User: The target is a DUF6086 family protein from Streptomyces.

Target sequence: MSQFFHCDGVTLWNPSNGTARLFLHQVSFYENELALPSGIGPMVDDDAAVDPPVLHAFATALVRWRLTARHPVLSALSDGFVATALVLAERAGRPVPLPDPAAPDGGALGLPAKAGELSRAMTR

Starting minibinder: GEELSSDEEDKLKMLQVAEALMEAEELMANGKSDDDDEEMRIALRLYSLLKEQYEEFMKEKKKKN

The predicted pose of the binder on its target:
């Protein structure tokens, strides 16, 4: 059984029910933490609409939040979600600009590489 | 879609979450959780969320086998 995340009639991501539920619980957590709408959902009849400009703003704030987070426990727990949000924003046509990719700091926590790897694993 | 890809996606997500939980637990055991700061309170809420959802995910996979 699976869920669909879509915009404008295009499927962005088609995960299993379990993967989708894990993601949506995290969406709610970060919406509360950032005090921003995500543009994702709600999930109705196995479909969640994605609002691209709202998701772009949310993912931009999420990246900023992640890059300023200093506690290693928080960093360890959040990277997967941040990378997933970046993939969805890009698939929705509004990629999040990341600070200075030549400073691999991209290293800045390796987020572009993580998103690239994850994109290959996220079914459409 | 490819169903094997969906199973592979679930396995990778489960490994990703399990590794994140293990790393968080090790960091907390090393005394990183002693401070009463806001980021640590946030991290504990996120840990509880992920732990609960990971366990529920594992139960669902076990039932389907």
């Amino acid at each position: 059984m699976s869920q669909f995340f879509h915009c404008d009639g295009v499927t962005l991501w088609n995960p299993s029910n379990g993967t989708a539920r894990l993601f949506l619980h995290q969406v709610s957590f970060y919406e509360n933490e950032l005090a921003l709408p995500s543009g994702i959902g709600p999930m109705v009849d196995d479909d969640a609409a994605v609002d691209p400009p709202v998701l772009h703003a949310f993912a931009t704030a999420l990246v900023r939040w992640r890059l300023t987070a200093r506690h290693p426990v928080l960093s360890a727990l959040s990277d997967g979600f941040v990378a997933t949000a970046l993939v969805l924003a890009e698939r929705a046509g509004r990629p999040v600009p990341l600070p200075d990719p030549a400073a691999p700091d991209g290293g800045a926590l390796g987020l572009p590489a993580k998103a690239g790897e994850l994109s290959r694993a996220m079914t459409r | 879609g490819e169903e094997l890809s969906s199973d592979e996606e679930d396995k990778l997500k489960m490994l990703q979450v399990a590794e994140a939980l293990m790393e968080a637990e090790e960091l907390m055991a090393n005394g990183k959780s002693d401070d009463d700061d806001e980021e640590m309170r946030i991290a504990l809420r996120l840990y509880s969320l992920l732990k609960e959802q990971y366990e529920e995910f594992m139960k669902e996979k076990k039932k389907k086998n």

Expert: Every structure and effect described here rests on a computer model's assessment of the interface, not on measurement.

User: Does changing the binder's Asp10 to Glu and Met40 to Phe bring about stronger binding?

Expert: Yes, stronger binding is predicted. In the first helix, Asp10 hydrogen-bonds to target Ser16 and Thr19, whereas the longer Glu keeps only the Ser16 bond and also rests against that residue. In the second helix, Phe40 lies against target His71 as Met did, and its ring may suit the histidine better. Either replacement could be responsible, and both enter the running best.

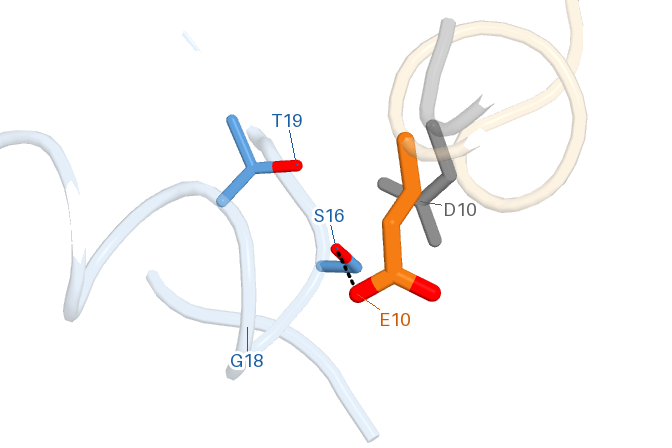
Asp10 to Glu near target Ser16 and Thr19, with the old side chain gray, the new one orange and target residues blue. Only one of the repeated predictions is pictured each time, with dashes for its possible hydrogen bonds; the discussion ignores those that don't recur across predictions.

User: Is Glu9 to Asp with Ala24 to Gly an upgrade?

Expert: No, a predicted downgrade. The shorter Asp9 still hydrogen-bonds to target Trp13 and Thr123 but no longer reaches Ala121. Gly24 gives up alanine's contact with target Leu77 and only grazes Val73. Glycine also tends to destabilize helices, which may add to the cost.

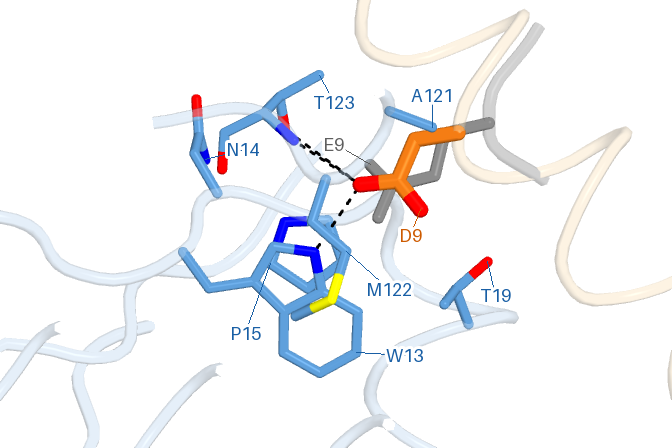
Glu9 to Asp near target Trp13, Ala121, Met122 and Thr123.

User: Is the mutant with Glu9 to Asp and Glu10 to Ser predicted to be the better binder?

Expert: No, predicted worse. Asp9 loses touch with target Ala121 and Met122. Ser10 hydrogen-bonds to target Ser16 and Thr19 but lacks glutamate's packing against Ser16. Both mutants containing Asp9 fall behind, which casts suspicion on it, though it never appears alone.

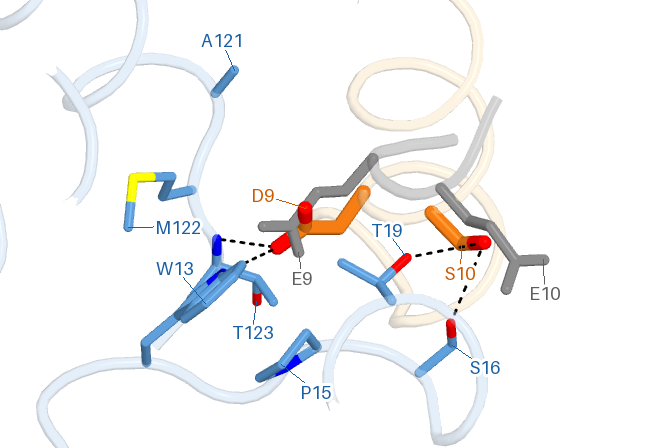
Glu9 to Asp and Glu10 to Ser near target Trp13, Ser16, Thr19 and Thr123.

User: Is binding lost with Phe40 to Tyr and Leu46 to Phe?

Expert: Yes, predicted binding declines. Tyr40 keeps the contact with target His71. Leu46, in the second helix, nestles among target Phe29, Tyr30, Leu77 and Ser78, and Phe touches all of these plus Gln26. The contacts don't explain the decline, though the ring may be too bulky for that site.

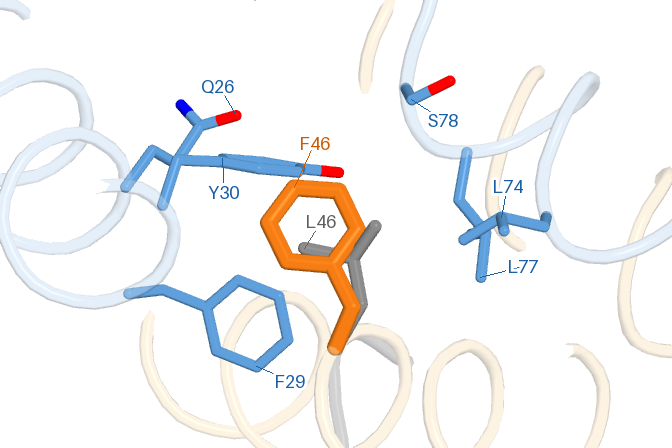
Leu46 to Phe among target Gln26, Phe29, Tyr30, Leu77 and Ser78.

User: Rate Leu49 to Gln with Glu56 to Tyr as positive, negative or null for affinity.

Expert: Null, by prediction, so neither is kept. Gln49 retains leucine's contacts with target His25 and Phe29, drops Gln26 and adds a hydrogen bond to the His25 backbone. Tyr56 leans on target Arg21, where Glu had no lasting partner, while binder Glu60 loses its salt bridge to that arginine. Gains and losses may cancel.

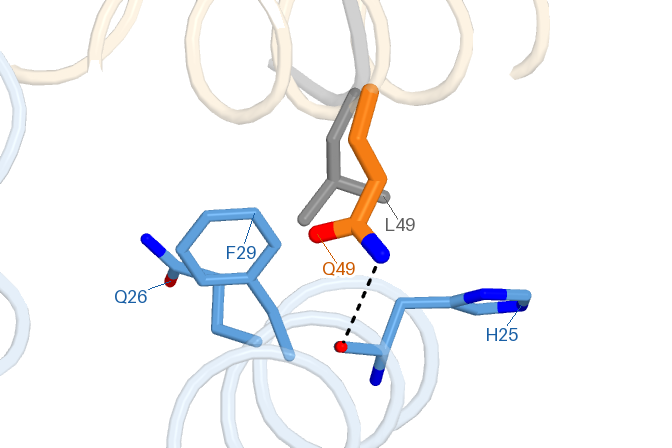
Leu49 to Gln beside target His25, Gln26 and Phe29.

User: Do Leu4 to His and Ser33 to Leu bring about stronger binding than that of the running best?

Expert: No, predicted binding matches it. Both positions are in binder loops. His4 gives up leucine's contact with target Ala121, while Leu33 reaches target His71, which serine did not hold. This looks like one peripheral contact traded for another.

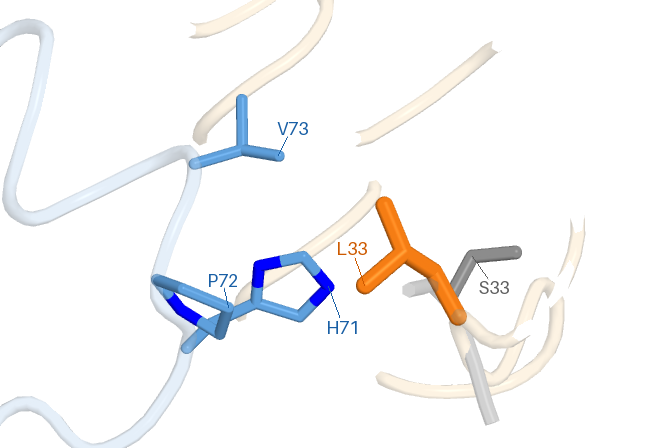
Ser33 to Leu near target His71, Pro72 and Val73.

User: Is Lys32 to Tyr with Glu56 to Ile an upgrade?

Expert: Yes, a predicted upgrade, and both join the running best. Tyr32, in the loop between the binder's helices, rests on target Pro72 as Lys did. Aromatic rings stack well on proline, which could explain the gain. Ile56 only brushes target Arg21, but a contribution from it can't be excluded.

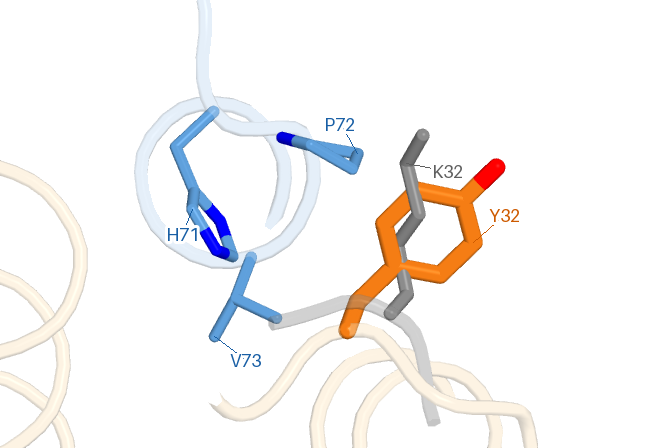
Lys32 to Tyr beside target His71, Pro72 and Val73.

User: Is the mutant with Ser6 to His and Ala24 to Phe predicted to be the better binder?

Expert: No, predicted far worse. His6 leaves target Ser16 for Ser2, Asn14 and Thr123, hydrogen-bonding to Asn14. Phe24 touches target Val73 instead of Leu77, and neighboring binder Glu23 loses target Ala76. A large ring in alanine's place may push the first helix out of position, though His6 could share the blame.

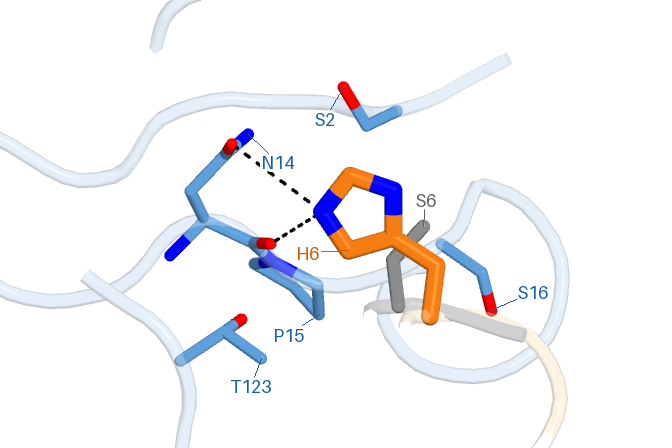
Ser6 to His near target Ser2, Asn14, Ser16 and Thr123.

User: Is binding lost with Glu9 to Ser and Lys13 to Met?

Expert: No, a gain is predicted, and both are carried forward. Ser9 trades glutamate's hydrogen bonds to target Trp13 and Thr123 for one to the Ala121 backbone. Lys13 touched target Leu22, whereas Met settles among Trp13, Thr19, Ala121 and Met122. Binder Val17 now covers Leu22, and binder Met14 meets target Thr19. An uncharged, flexible side chain plausibly suits this largely nonpolar patch, and the small serine may make room for it.

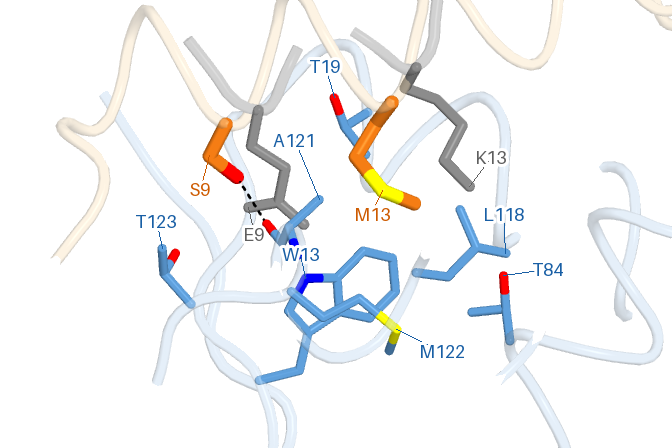
Glu9 to Ser and Lys13 to Met near target Trp13, Thr19, Ala121 and Met122.

User: Rate Leu12 to Tyr with Glu38 to Lys as positive, negative or null for affinity.

Expert: Most likely null, going by the prediction. Tyr12 keeps leucine's contact with target Ala121 and adds Leu118, but binder Met13 loses Ala121, perhaps offsetting that. Position 38 has no stable target partner with either charge.

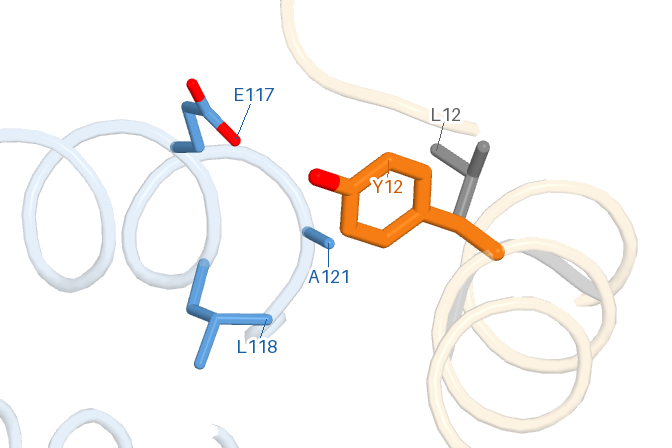
Leu12 to Tyr beside target Leu118 and Ala121.

User: Do Glu10 to Lys and Glu23 to Gln bring about stronger binding than that of the running best?

Expert: No, predicted binding weakens. Lys10 loses the hydrogen bond to target Ser16 and hardly reaches it, while Gln23 lies against target Ala76 just as Glu did. Position 10 is the likelier cause, since lysine cannot accept a hydrogen bond from serine as a carboxylate can.

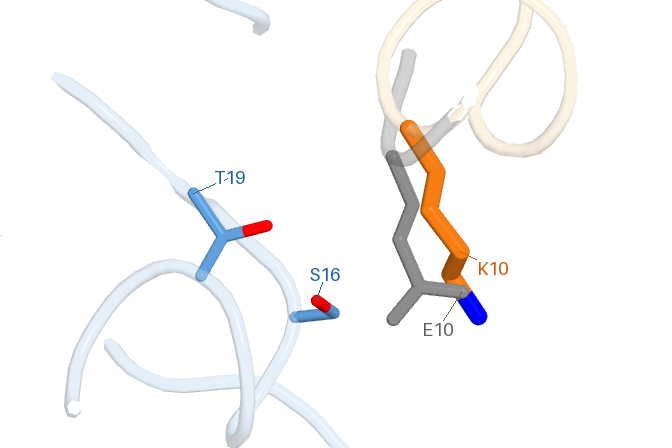
Glu10 to Lys near target Ser16 and Thr19.

User: Is Leu27 to Tyr with Glu60 to Gln an upgrade?

Expert: No, the prediction is more of a sidegrade. Leu27, late in the first helix, touches target Pro72 and Val73, and Tyr keeps only Pro72. Gln60 forfeits the salt bridge to target Arg21, suggesting that this charge pair adds little.

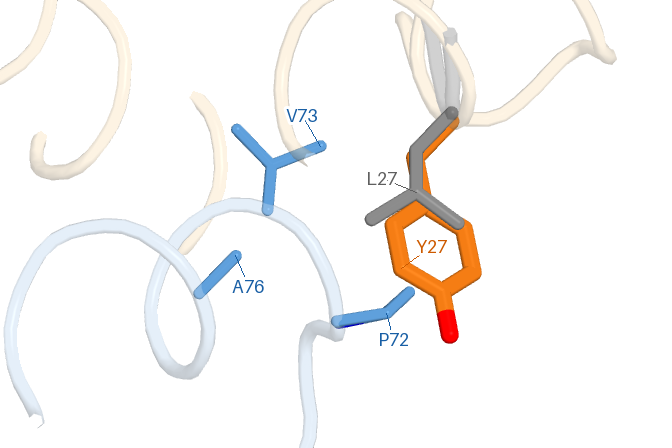
Leu27 to Tyr near target Pro72, Val73 and Ala76.

User: Is the mutant with Glu39 to Leu and Ala43 to Glu predicted to be the better binder?

Expert: No, predicted much worse. Glu39, early in the second helix, lies against target Ala69, His71 and Leu74 and hydrogen-bonds to the backbone of Arg70 and His71. Leu manages only a glancing contact with Leu74. Ala43 sits against target Val73 and Leu74, and Glu keeps only Val73, bringing a charge to a greasy spot. Binder Phe40 also loses target His71.

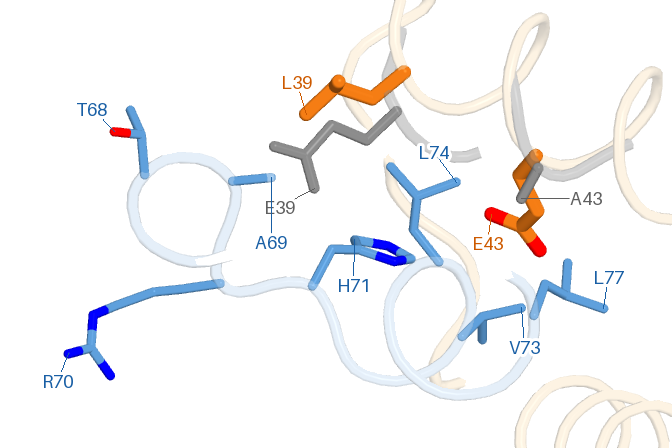
Glu39 to Leu and Ala43 to Glu near target Arg70, His71, Val73 and Leu74.

User: Is binding lost with Glu39 to Val and Ala43 to Tyr?

Expert: Yes, predicted binding declines sharply. Val39 touches only target His71 and cannot make glutamate's hydrogen bonds. Tyr43 keeps target Val73 and Leu74 and adds His71, which binder Phe40 again loses. Position 43 may have room only for something small, but the changes at 39 confound both mutants.

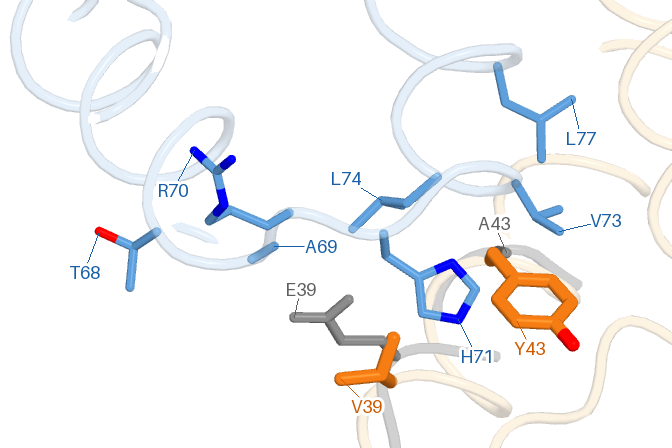
Glu39 to Val and Ala43 to Tyr near target Ala69, His71, Val73 and Leu74.

User: Rate Glu23 to Asp with Glu60 to Gln as positive, negative or null for affinity.

Expert: Null is the prediction. The shorter Asp23 all but loses target Ala76. Gln60 again drops the salt bridge to target Arg21, which now hydrogen-bonds to binder Gln53. Neither glutamate appears essential.

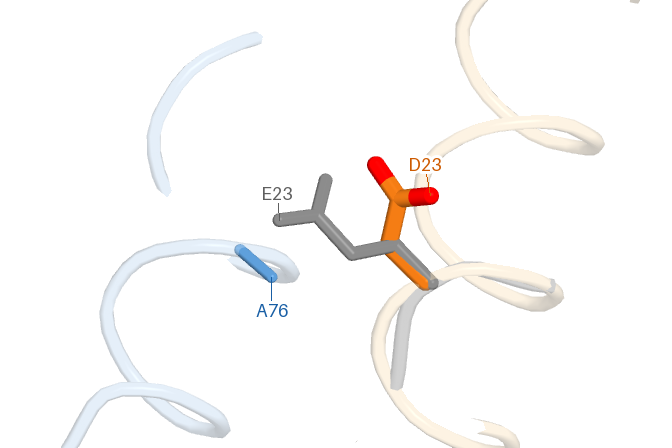
Glu23 to Asp beside target Ala76.

User: Do Glu39 to Tyr and Phe57 to Met bring about stronger binding than that of the running best?

Expert: No, predicted binding is about level. Tyr39 loses the backbone hydrogen bonds but still covers target Ala69, His71 and Leu74. Met57 meets target Gly18 and Leu22, where Phe only skimmed Gly18, while binder Met13 and Met14 shed contacts. Unless Met57 masks a cost, those hydrogen bonds seem dispensable, so the earlier large drops may reflect lost packing at 39 or crowding at 43.

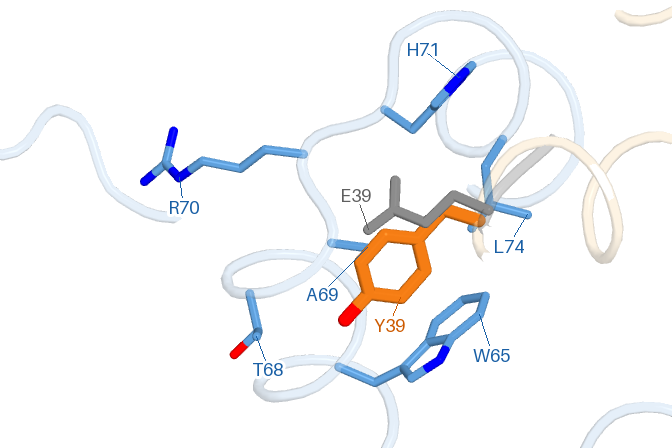
Glu39 to Tyr near target Ala69, Arg70, His71 and Leu74.

User: Is Glu10 to Lys with Met28 to Trp an upgrade?

Expert: No, a large predicted downgrade. This time Lys10 hydrogen-bonds to target Asn14 and, through its backbone, to Ser16 and Thr19. However, binder Leu12 and Met13 lose target Ala121, and Met13 also loses Met122. Trp28 touches target Val73 as Met did, though its bulk may hurt. Both Lys10 mutants part Met13 from Met122, hinting that lysine unsettles this end of the helix.

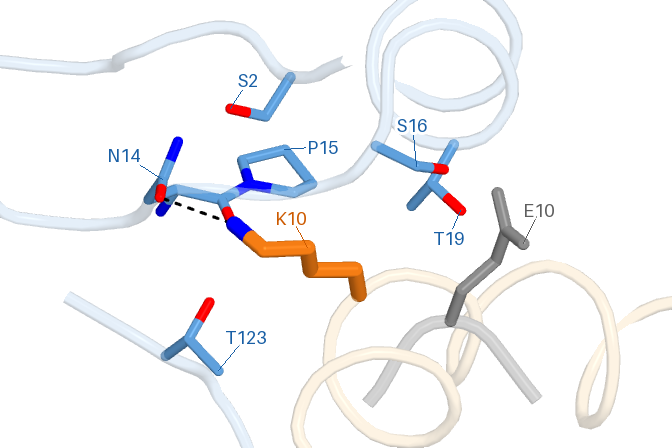
Glu10 to Lys near target Asn14, Pro15, Ser16 and Thr19.

User: Is the mutant with Met14 to Ile and Leu50 to Tyr predicted to be the better binder?

Expert: No, predicted far worse. The shorter, branched Ile14 loses methionine's contacts with target Thr19 and Leu22. Tyr50 keeps leucine's partners, target Gln26 and Leu77, and adds hydrogen bonds to Tyr30 and the Leu77 backbone. Lost packing at 14, crowding at 50 or both could outweigh those bonds.

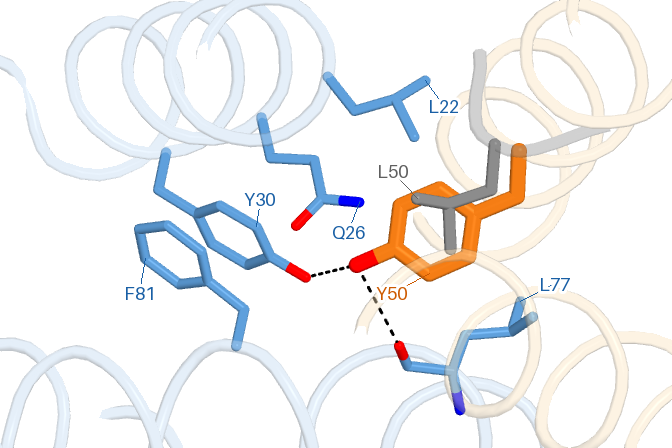
Leu50 to Tyr among target Gln26, Tyr30 and Leu77.

User: Which design comes out best overall?

Expert: The one combining Glu9 to Ser, Asp10 to Glu, Lys13 to Met, Lys32 to Tyr, Met40 to Phe and Glu56 to Ile. It is predicted to bind far better than the start, with a confidently modelled interface.

Final sequence: GEELSSDESEKLMMLQVAEALMEAEELMANGYSDDDDEEFRIALRLYSLLKEQYEIFMKEKKKKN

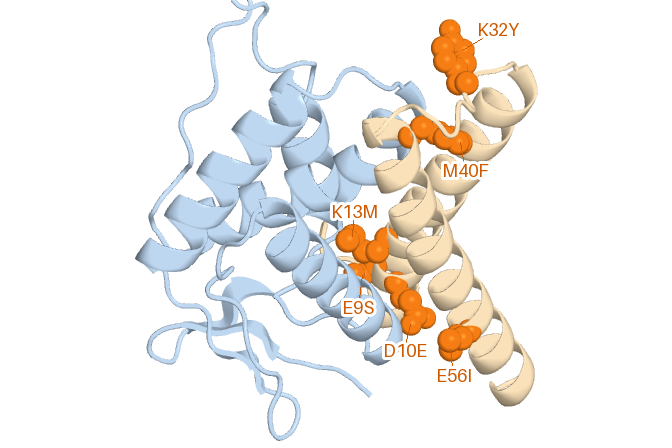
The final complex, with the target pale blue, the binder pale orange and side chains that differ from the start as orange spheres.

User: What does this target want from a binder?

Expert: The predictions favor close nonpolar packing from both helices, though paired replacements leave each position's share uncertain. In the first helix, they favor Met13 against target Trp13, Ala121 and Met122, a small Ser9 nearby, Glu10 bonding to target Ser16, and Met14 reaching target Thr19 and Leu22.

Around target residues 71 to 77, they favor aromatic rings at binder positions 32 and 40, alanines at 24 and 43, and a side chain at 39 long enough to span target Ala69, His71 and Leu74, such as Glu or Tyr. Binder Leu46 and Leu50 supply the packing between target Leu77 and the helix bearing Gln26, Phe29 and Tyr30. Binder positions 12, 23, 27, 38, 49 and 60 appear more tolerant.

They disfavor Asp at 9, Lys at 10, Ile at 14, Gly at 24, Leu or Val at 39, a charge at 43, and bulky rings at 24, 28, 43, 46 or 50. Extra contacts and hydrogen bonds often accompany weaker predicted binding here, so preserving the snug fit seems to matter more than adding to it.